# Side-chain changes in a minibinder against the minor capsid protein

The target is the minor capsid protein.

Target sequence: MLMLKPPKKFLVDSFIYREYLGEGDYNKPIYGDYATIENCRIDRGSQYTFSSSGKQLLYNAVIFCYEGLTTPLPTFKEQSLVIYDGKEHVITKVDTVIDAYSKTIYSYELEVV

Starting binder sequence: QLEEALRRMMRAFPNLVDLFEIVVEQAGGDDVDEEDARELRRVIRNGSRDEVVAAVREFLEERRRRQ

Backbone model:
Amino acid sequence: MLMLKPPKKFLVDSFIYREYLGEGDYNKPIYGDYATIENCRIDRGSQYTFSSSGKQLLYNAVIFCYEGLTTPLPTFKEQSLVIYDGKEHVITKVDTVIDAYSKTIYSYELEVV
Amino acid sequence: QLEEALRRMMRAFPNLVDLFEIVVEQAGGDDVDEEDARELRRVIRNGSRDEVVAAVREFLEERRRRQ
């Protein structure tokens, strides 16, 4: 069964991605080169979770990237930077969605702050 | 599988106009029967999440049978 993907014309967003490469001297994060990721969906909107400690920010946006449509499509890594709207955001969670028939990547969903 | 992909798409595109347009385009665009499209729009606008998922699945499966 083919998985439903949005047509490319609905994927009008882009962002710059810099992969987190680890920490260098003095615990300073090291990031890779800029990659411009095109044809994605940035769903802006802050979401919160609630705990005994109160209201906690979960993310400020979710970015949807689709295999075969979003280009380039790196293996996204948590703690990496994404840049859009003139601002740096940090990926806090990567959800990798696998196509059950082909066992290949269908999409990535990136929670960012 | 189709239901999971649809639920993920509904989260990516919460605007019901976009969802409707995506589904119609996947079903064949201009070749889609206007009465079927109108009924789908009504269900998307007024239905529960489960009703929308079921209606979209049937809409897309019906189109595939005609091809």

All structures here are models, and every effect on binding is predicted from them rather than measured.

## Helices 1 and 2 against the target's strands and N-terminal stretch

The first trial makes the change A12W in binder helix 1, and computed binding goes down. In the starting design, Ala12 rests against target Phe64 and hydrogen-bonds through its backbone to target Arg41. The tryptophan variant cannot be placed reliably on the target, so its contacts are unknown, but a backbone this close probably leaves little room for an indole ring. The starting design remains the current lead.

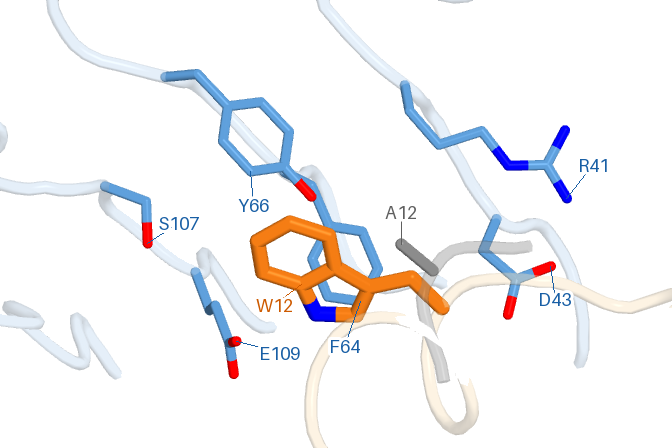
A12W laid onto the starting design's pose, with the old side chain gray, the new one orange, and target residues including Arg41, Phe64 and Tyr66 blue. The close-ups each come from a single predicted structure, whose polar contacts are dashed; only those that persist from model to model count as bonds in the text.

Q26N, in helix 2, gives a predicted gain and is carried forward. Glutamine and asparagine both lie against target Leu4 and hydrogen-bond to the backbone of target Lys5, so the contacts alone do not explain the difference. The shorter amide may make the same bond while giving up less freedom of movement.

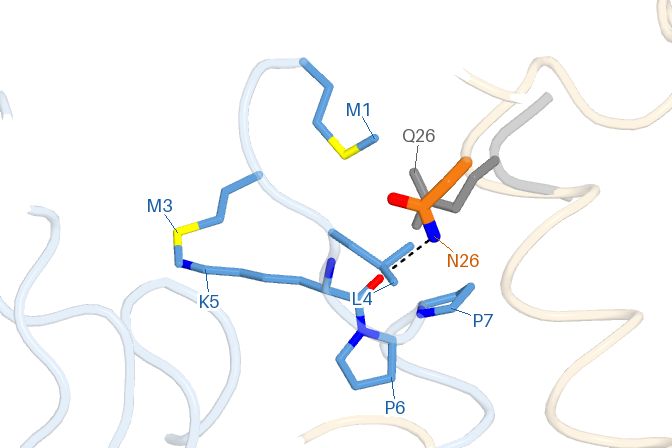
Q26N beside target Met3, Leu4, Lys5 and Pro6.

With R11K in helix 1, computed binding holds about level. Lysine keeps both the contact with target Phe64 and the salt bridge to target Glu109, which suggests that either long, positively charged side chain will serve. The current lead retains Arg11.

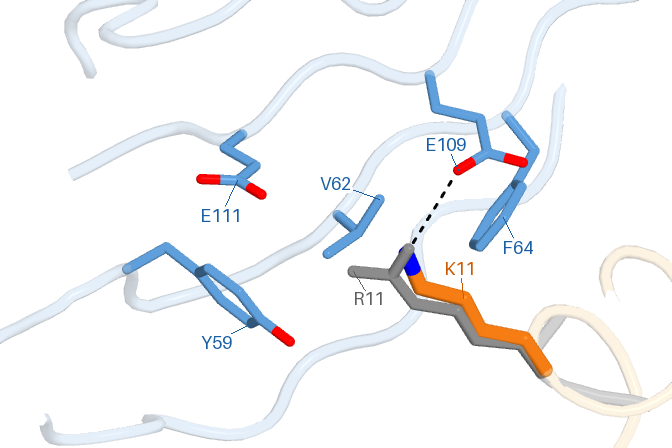
R11K with target Tyr59, Phe64, Glu109 and Glu111.

The paired change M9G/R64E brings a large predicted loss and is set aside. In the current lead, Met9 of helix 1 stretches along target Leu4, Lys5 and Pro6, while Arg64 of helix 4 leans on target Leu2. The variant has no dependable bound model. Glycine would remove nonpolar packing and could loosen the helix, and glutamate reverses a charge, but their shares of the loss cannot be separated.

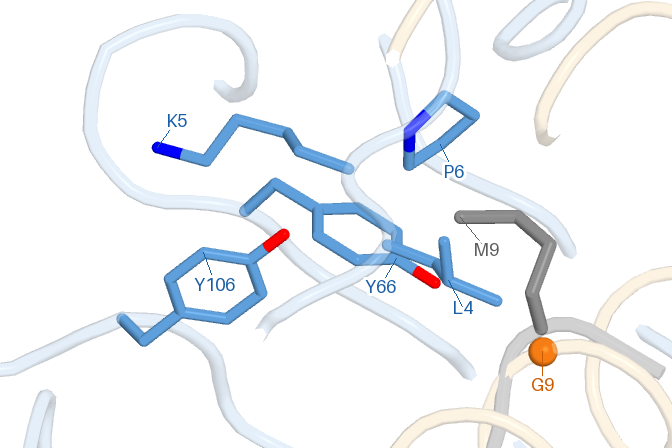
M9G near target Leu4, Lys5 and Pro6.

Next comes I22F in helix 2, where computed binding falls sharply. Binder Ile22 nestles among target Pro6, Pro7 and Phe10, whereas the position of the phenylalanine variant is uncertain. Both side chains are hydrophobic, so shape is the likely problem: a broad, rigid ring may not fit where a compact branched group does. Ile22 stays.

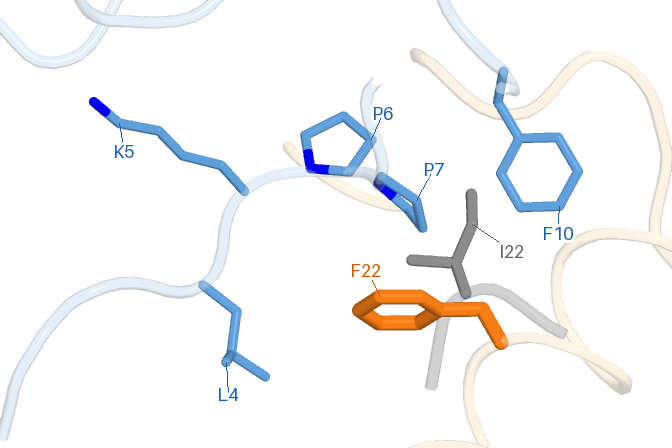
I22F among target Pro6, Pro7 and Phe10.

A12M returns to helix 1 and produces a large predicted loss. No trustworthy arrangement emerges to replace alanine's contacts with target Arg41 and Phe64. Together with the tryptophan result, this suggests a space too tight even for a flexible larger side chain, though size alone does not explain why methionine fares so badly. The current lead keeps Ala12.

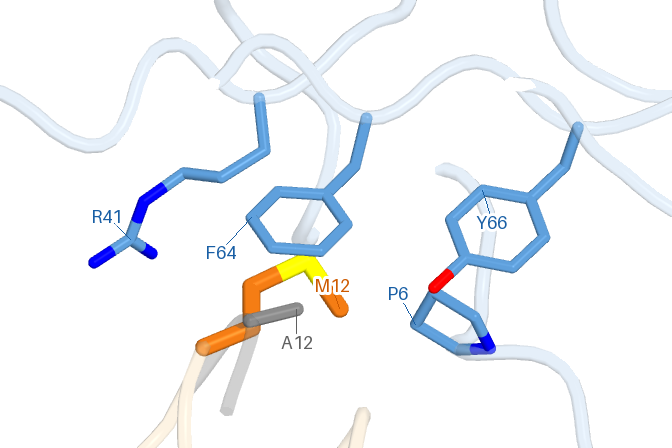
A12M with target Pro6, Arg41, Phe64 and Tyr66.

E25H, in helix 2, leaves computed binding essentially unchanged and is not adopted. Histidine sits against target Pro7, as glutamate does. Elsewhere, binder Leu2 picks up target Leu4, while binder Ile22 loses touch with target Pro7 and binder Arg64 with target Leu2. These shifts apparently either cancel or matter little.

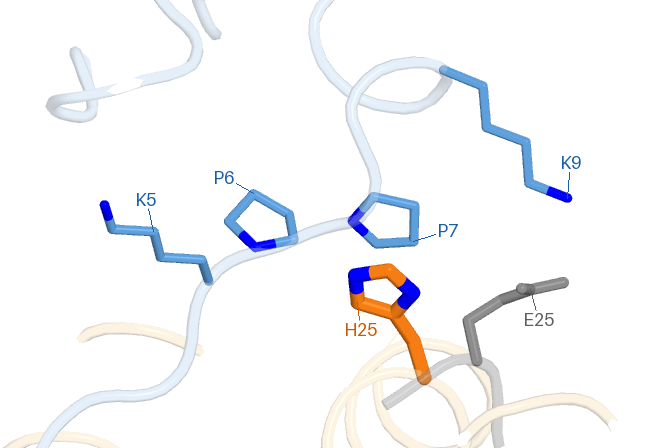
E25H beside target Pro7 and Lys9.

Computed binding goes down with F13Y/I22V, and neither change is kept. Binder Phe13, in the loop after helix 1, meets target Pro6, Phe10 and Arg41, sharing a largely nonpolar patch with binder Ile22. The variant's placement is too uncertain to read contacts from. Tyrosine's hydroxyl could be awkward to bury, or valine could leave a gap, and this trial does not distinguish the two.

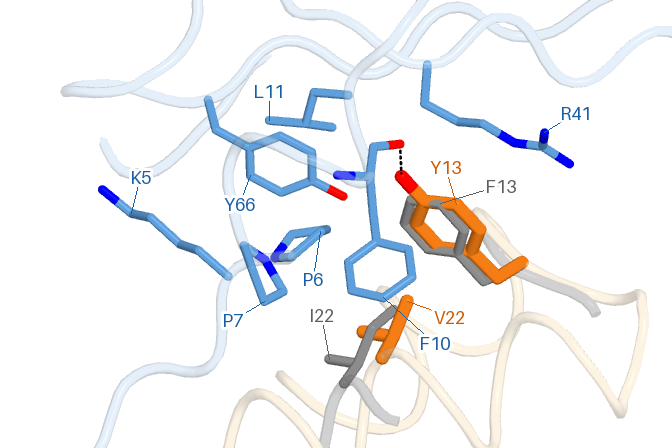
F13Y/I22V with target Pro6, Pro7, Phe10 and Arg41.

## Around target Leu4 and the acidic strand residues

L6T, in helix 1, yields a predicted gain and joins Q26N in the current lead. Binder Leu6 presses against target Leu4, whereas threonine only grazes it. Reduced contact is no obvious reason for an improvement. The smaller residue might let the target's N-terminal stretch settle more comfortably, but that is conjecture.

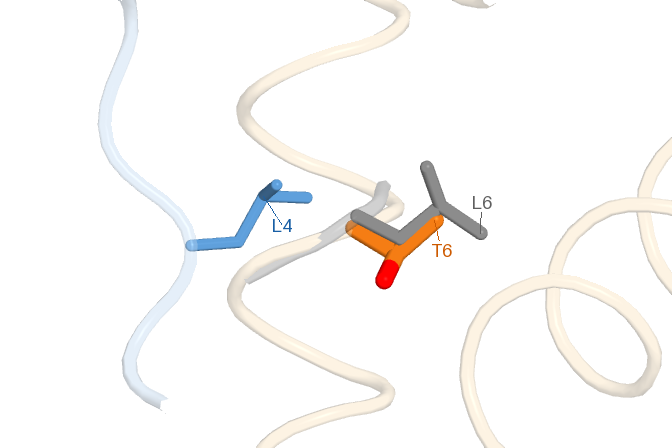
L6T next to target Leu4.

Further along helix 1, R8K sends computed binding steeply down. Binder Arg8 lies across target Val97 and forms salt bridges with target Asp95 and Glu109. Lysine keeps the Val97 contact and the Glu109 bridge but no longer reaches Asp95, and binder Glu21 also parts from target Phe10. Charge alone seems insufficient here, probably because arginine's wide guanidinium group can span acids that lysine's amine cannot. Arg8 is retained.

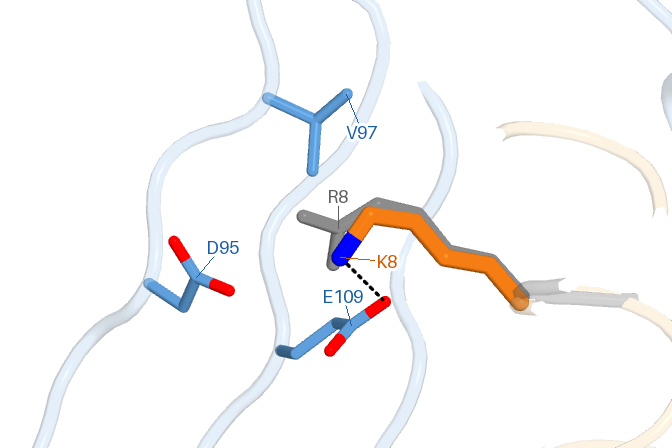
R8K facing target Asp95, Val97 and Glu109.

N26Q puts glutamine back in helix 2, and the result is a large predicted loss. The contact with target Leu4 and the hydrogen bond to the target Lys5 backbone both persist. Binder Arg11 gains contact with target Phe64, while binder Gln1 and Glu21 lose target Met3 and Phe10, respectively. The longer side chain may nudge the whole binder, although the local contacts do not account for so big an effect. Both comparisons of these amides favor asparagine, which stays.

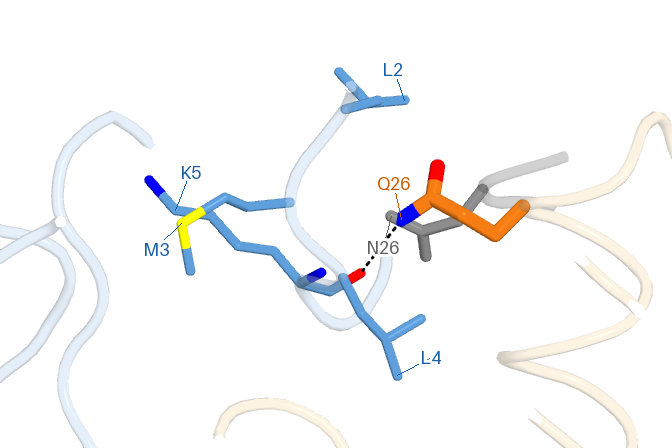
N26Q alongside target Leu2, Met3, Leu4 and Lys5.

I22E/N26Y alters two positions in helix 2, and computed binding drops a long way. The variant has no credible docked arrangement. Glutamate would bring a charge into the nonpolar patch of target Pro6, Pro7 and Phe10, and tyrosine is unlikely to reproduce asparagine's short reach to the target Lys5 backbone. Either or both could be responsible, and the current lead is unchanged.

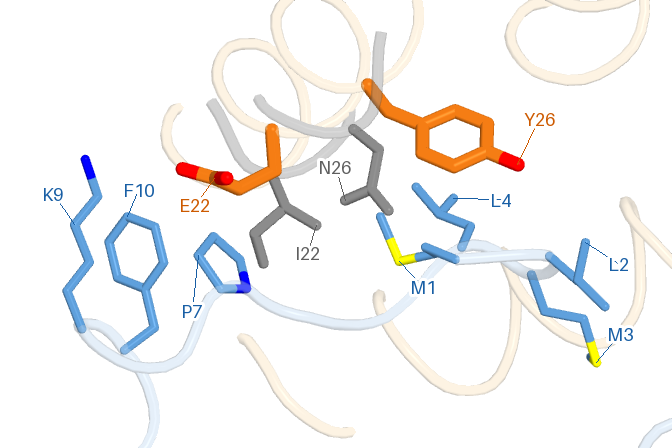
I22E/N26Y with target residues including Leu4, Pro7, Lys9 and Phe10.

## Target Met3, Tyr106 and the surrounding surface

For A5L in helix 1, the outcome is a large predicted gain, and this variant becomes the current lead. Binder Ala5 only brushes target Met3, Leu4 and Tyr106, but leucine reaches far enough to sit against Met3 and Tyr106. It plausibly fills a hydrophobic space that alanine leaves open. Alongside this, binder Arg11 gains contact with target Phe64, and binder Gln1 leaves target Met3.

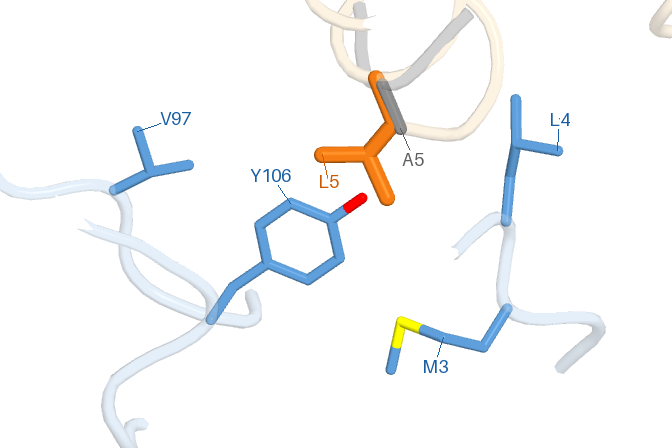
A5L among target Met3, Leu4, Val97 and Tyr106.

With L16P/R63Q, computed binding goes up, and both changes are carried forward. Neither position 16 in helix 2 nor position 63 in helix 4 touches the target consistently, before or after, so the contacts offer no explanation. An effect on the binder's own shape or charge is possible, and neither change can be credited alone.

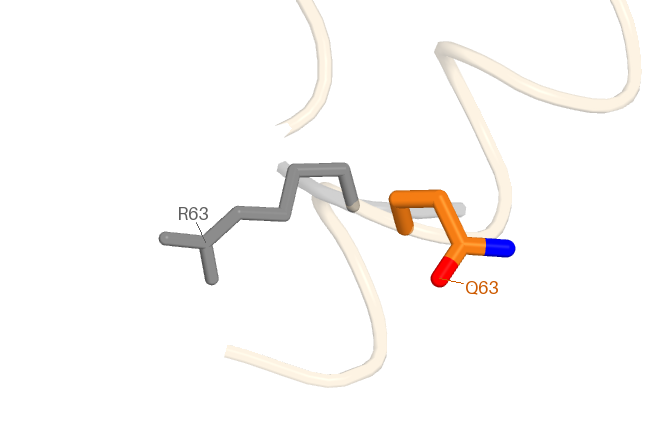
R63Q, with no target residue near enough to be drawn.

E25A makes no appreciable difference to computed binding. In the current lead, Glu25 rests on target Pro7 and forms a salt bridge with target Lys9. Alanine gives up the bridge and scarcely reaches Pro7, while binder Glu21 comes into contact with target Phe10. The bridge may be worth little, as is common for exposed ion pairs, or the new contact may compensate. Glu25 stays in place.

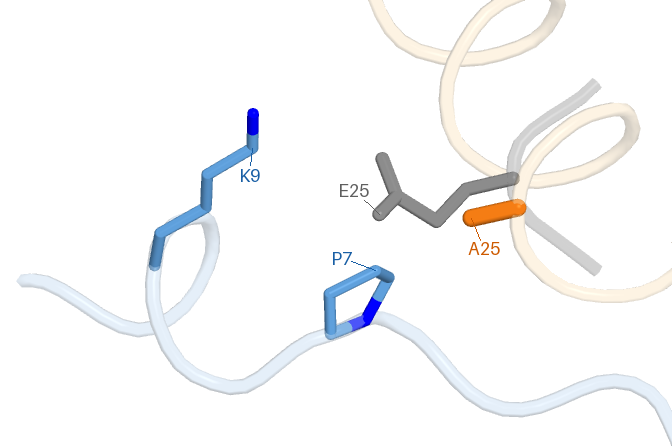
E25A near target Pro7 and Lys9.

T6W/A12M, both in helix 1, registers a large predicted loss and is dropped. In the current lead, Thr6 skims target Leu4 and Ala12 sits close to target Arg41 and Phe64, but how the variant would sit is unresolved. A12M alone is very costly in an earlier background and could suffice here, so little can be concluded about tryptophan at position 6.

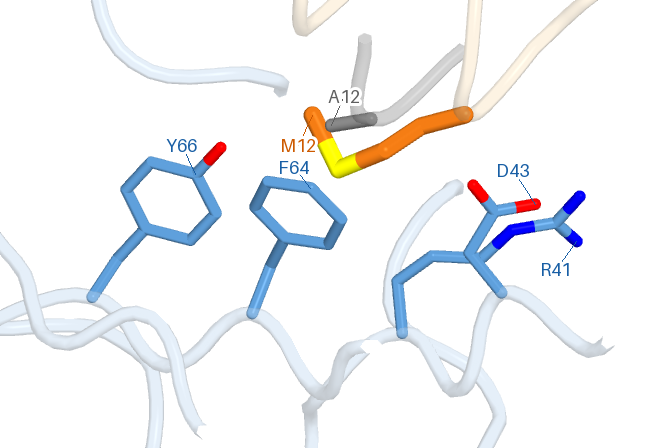
A12M with target Arg41, Asp43, Phe64 and Tyr66.

## The interface as a whole

The best design of the series carries A5L/L6T/L16P/Q26N/R63Q. It shows a large predicted gain over the starting design, and its interface is modelled with confidence.

Final binder sequence: QLEELTRRMMRAFPNPVDLFEIVVENAGGDDVDEEDARELRRVIRNGSRDEVVAAVREFLEEQRRRQ

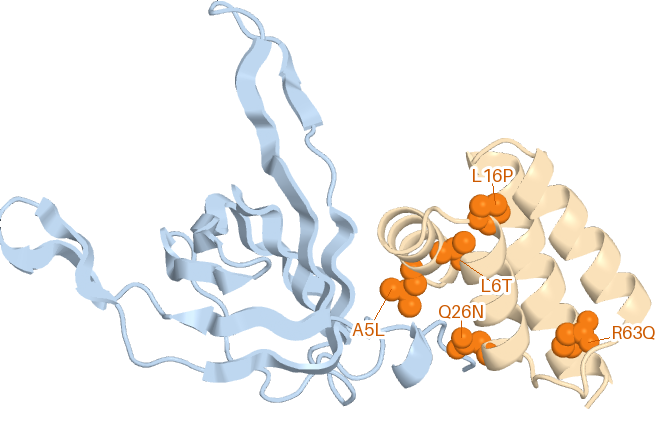
The whole final complex, with the target pale blue, the binder pale orange, and the side chains that differ from the start as orange spheres.

The predictions favor a binder that covers the target's nonpolar N-terminal stretch while presenting positive charge to its acidic strand residues. On helix 1, that means leucine at position 5 against target Met3 and Tyr106, and arginine specifically at position 8 for target Asp95 and Glu109. Binder Met9 supplies a long nonpolar side chain along target Leu4 to Pro6, though it is never changed alone. Binder Arg11 reaches target Tyr59, Phe64, Glu109 and Glu111 in the final model, and lysine does about as well where it is tried. Position 12 is best kept as small as alanine, with its backbone near target Arg41.

Beyond helix 1, the predictions favor binder Phe13 and Ile22 on the patch around target Pro6 and Phe10, and the short amide of binder Asn26 at the target Lys5 backbone. Position 25 is tolerant. Threonine is preferred to leucine at position 6, and binder Pro16 and Gln63 are favored as a pair, in both cases for reasons the contacts leave unclear. The changes to avoid are bulk at position 12, lysine at 8, phenylalanine at 22 and glutamine at 26. On the weaker evidence of paired changes, the predictions also discourage glycine at 9, a negative charge at 22 and tyrosine at 26.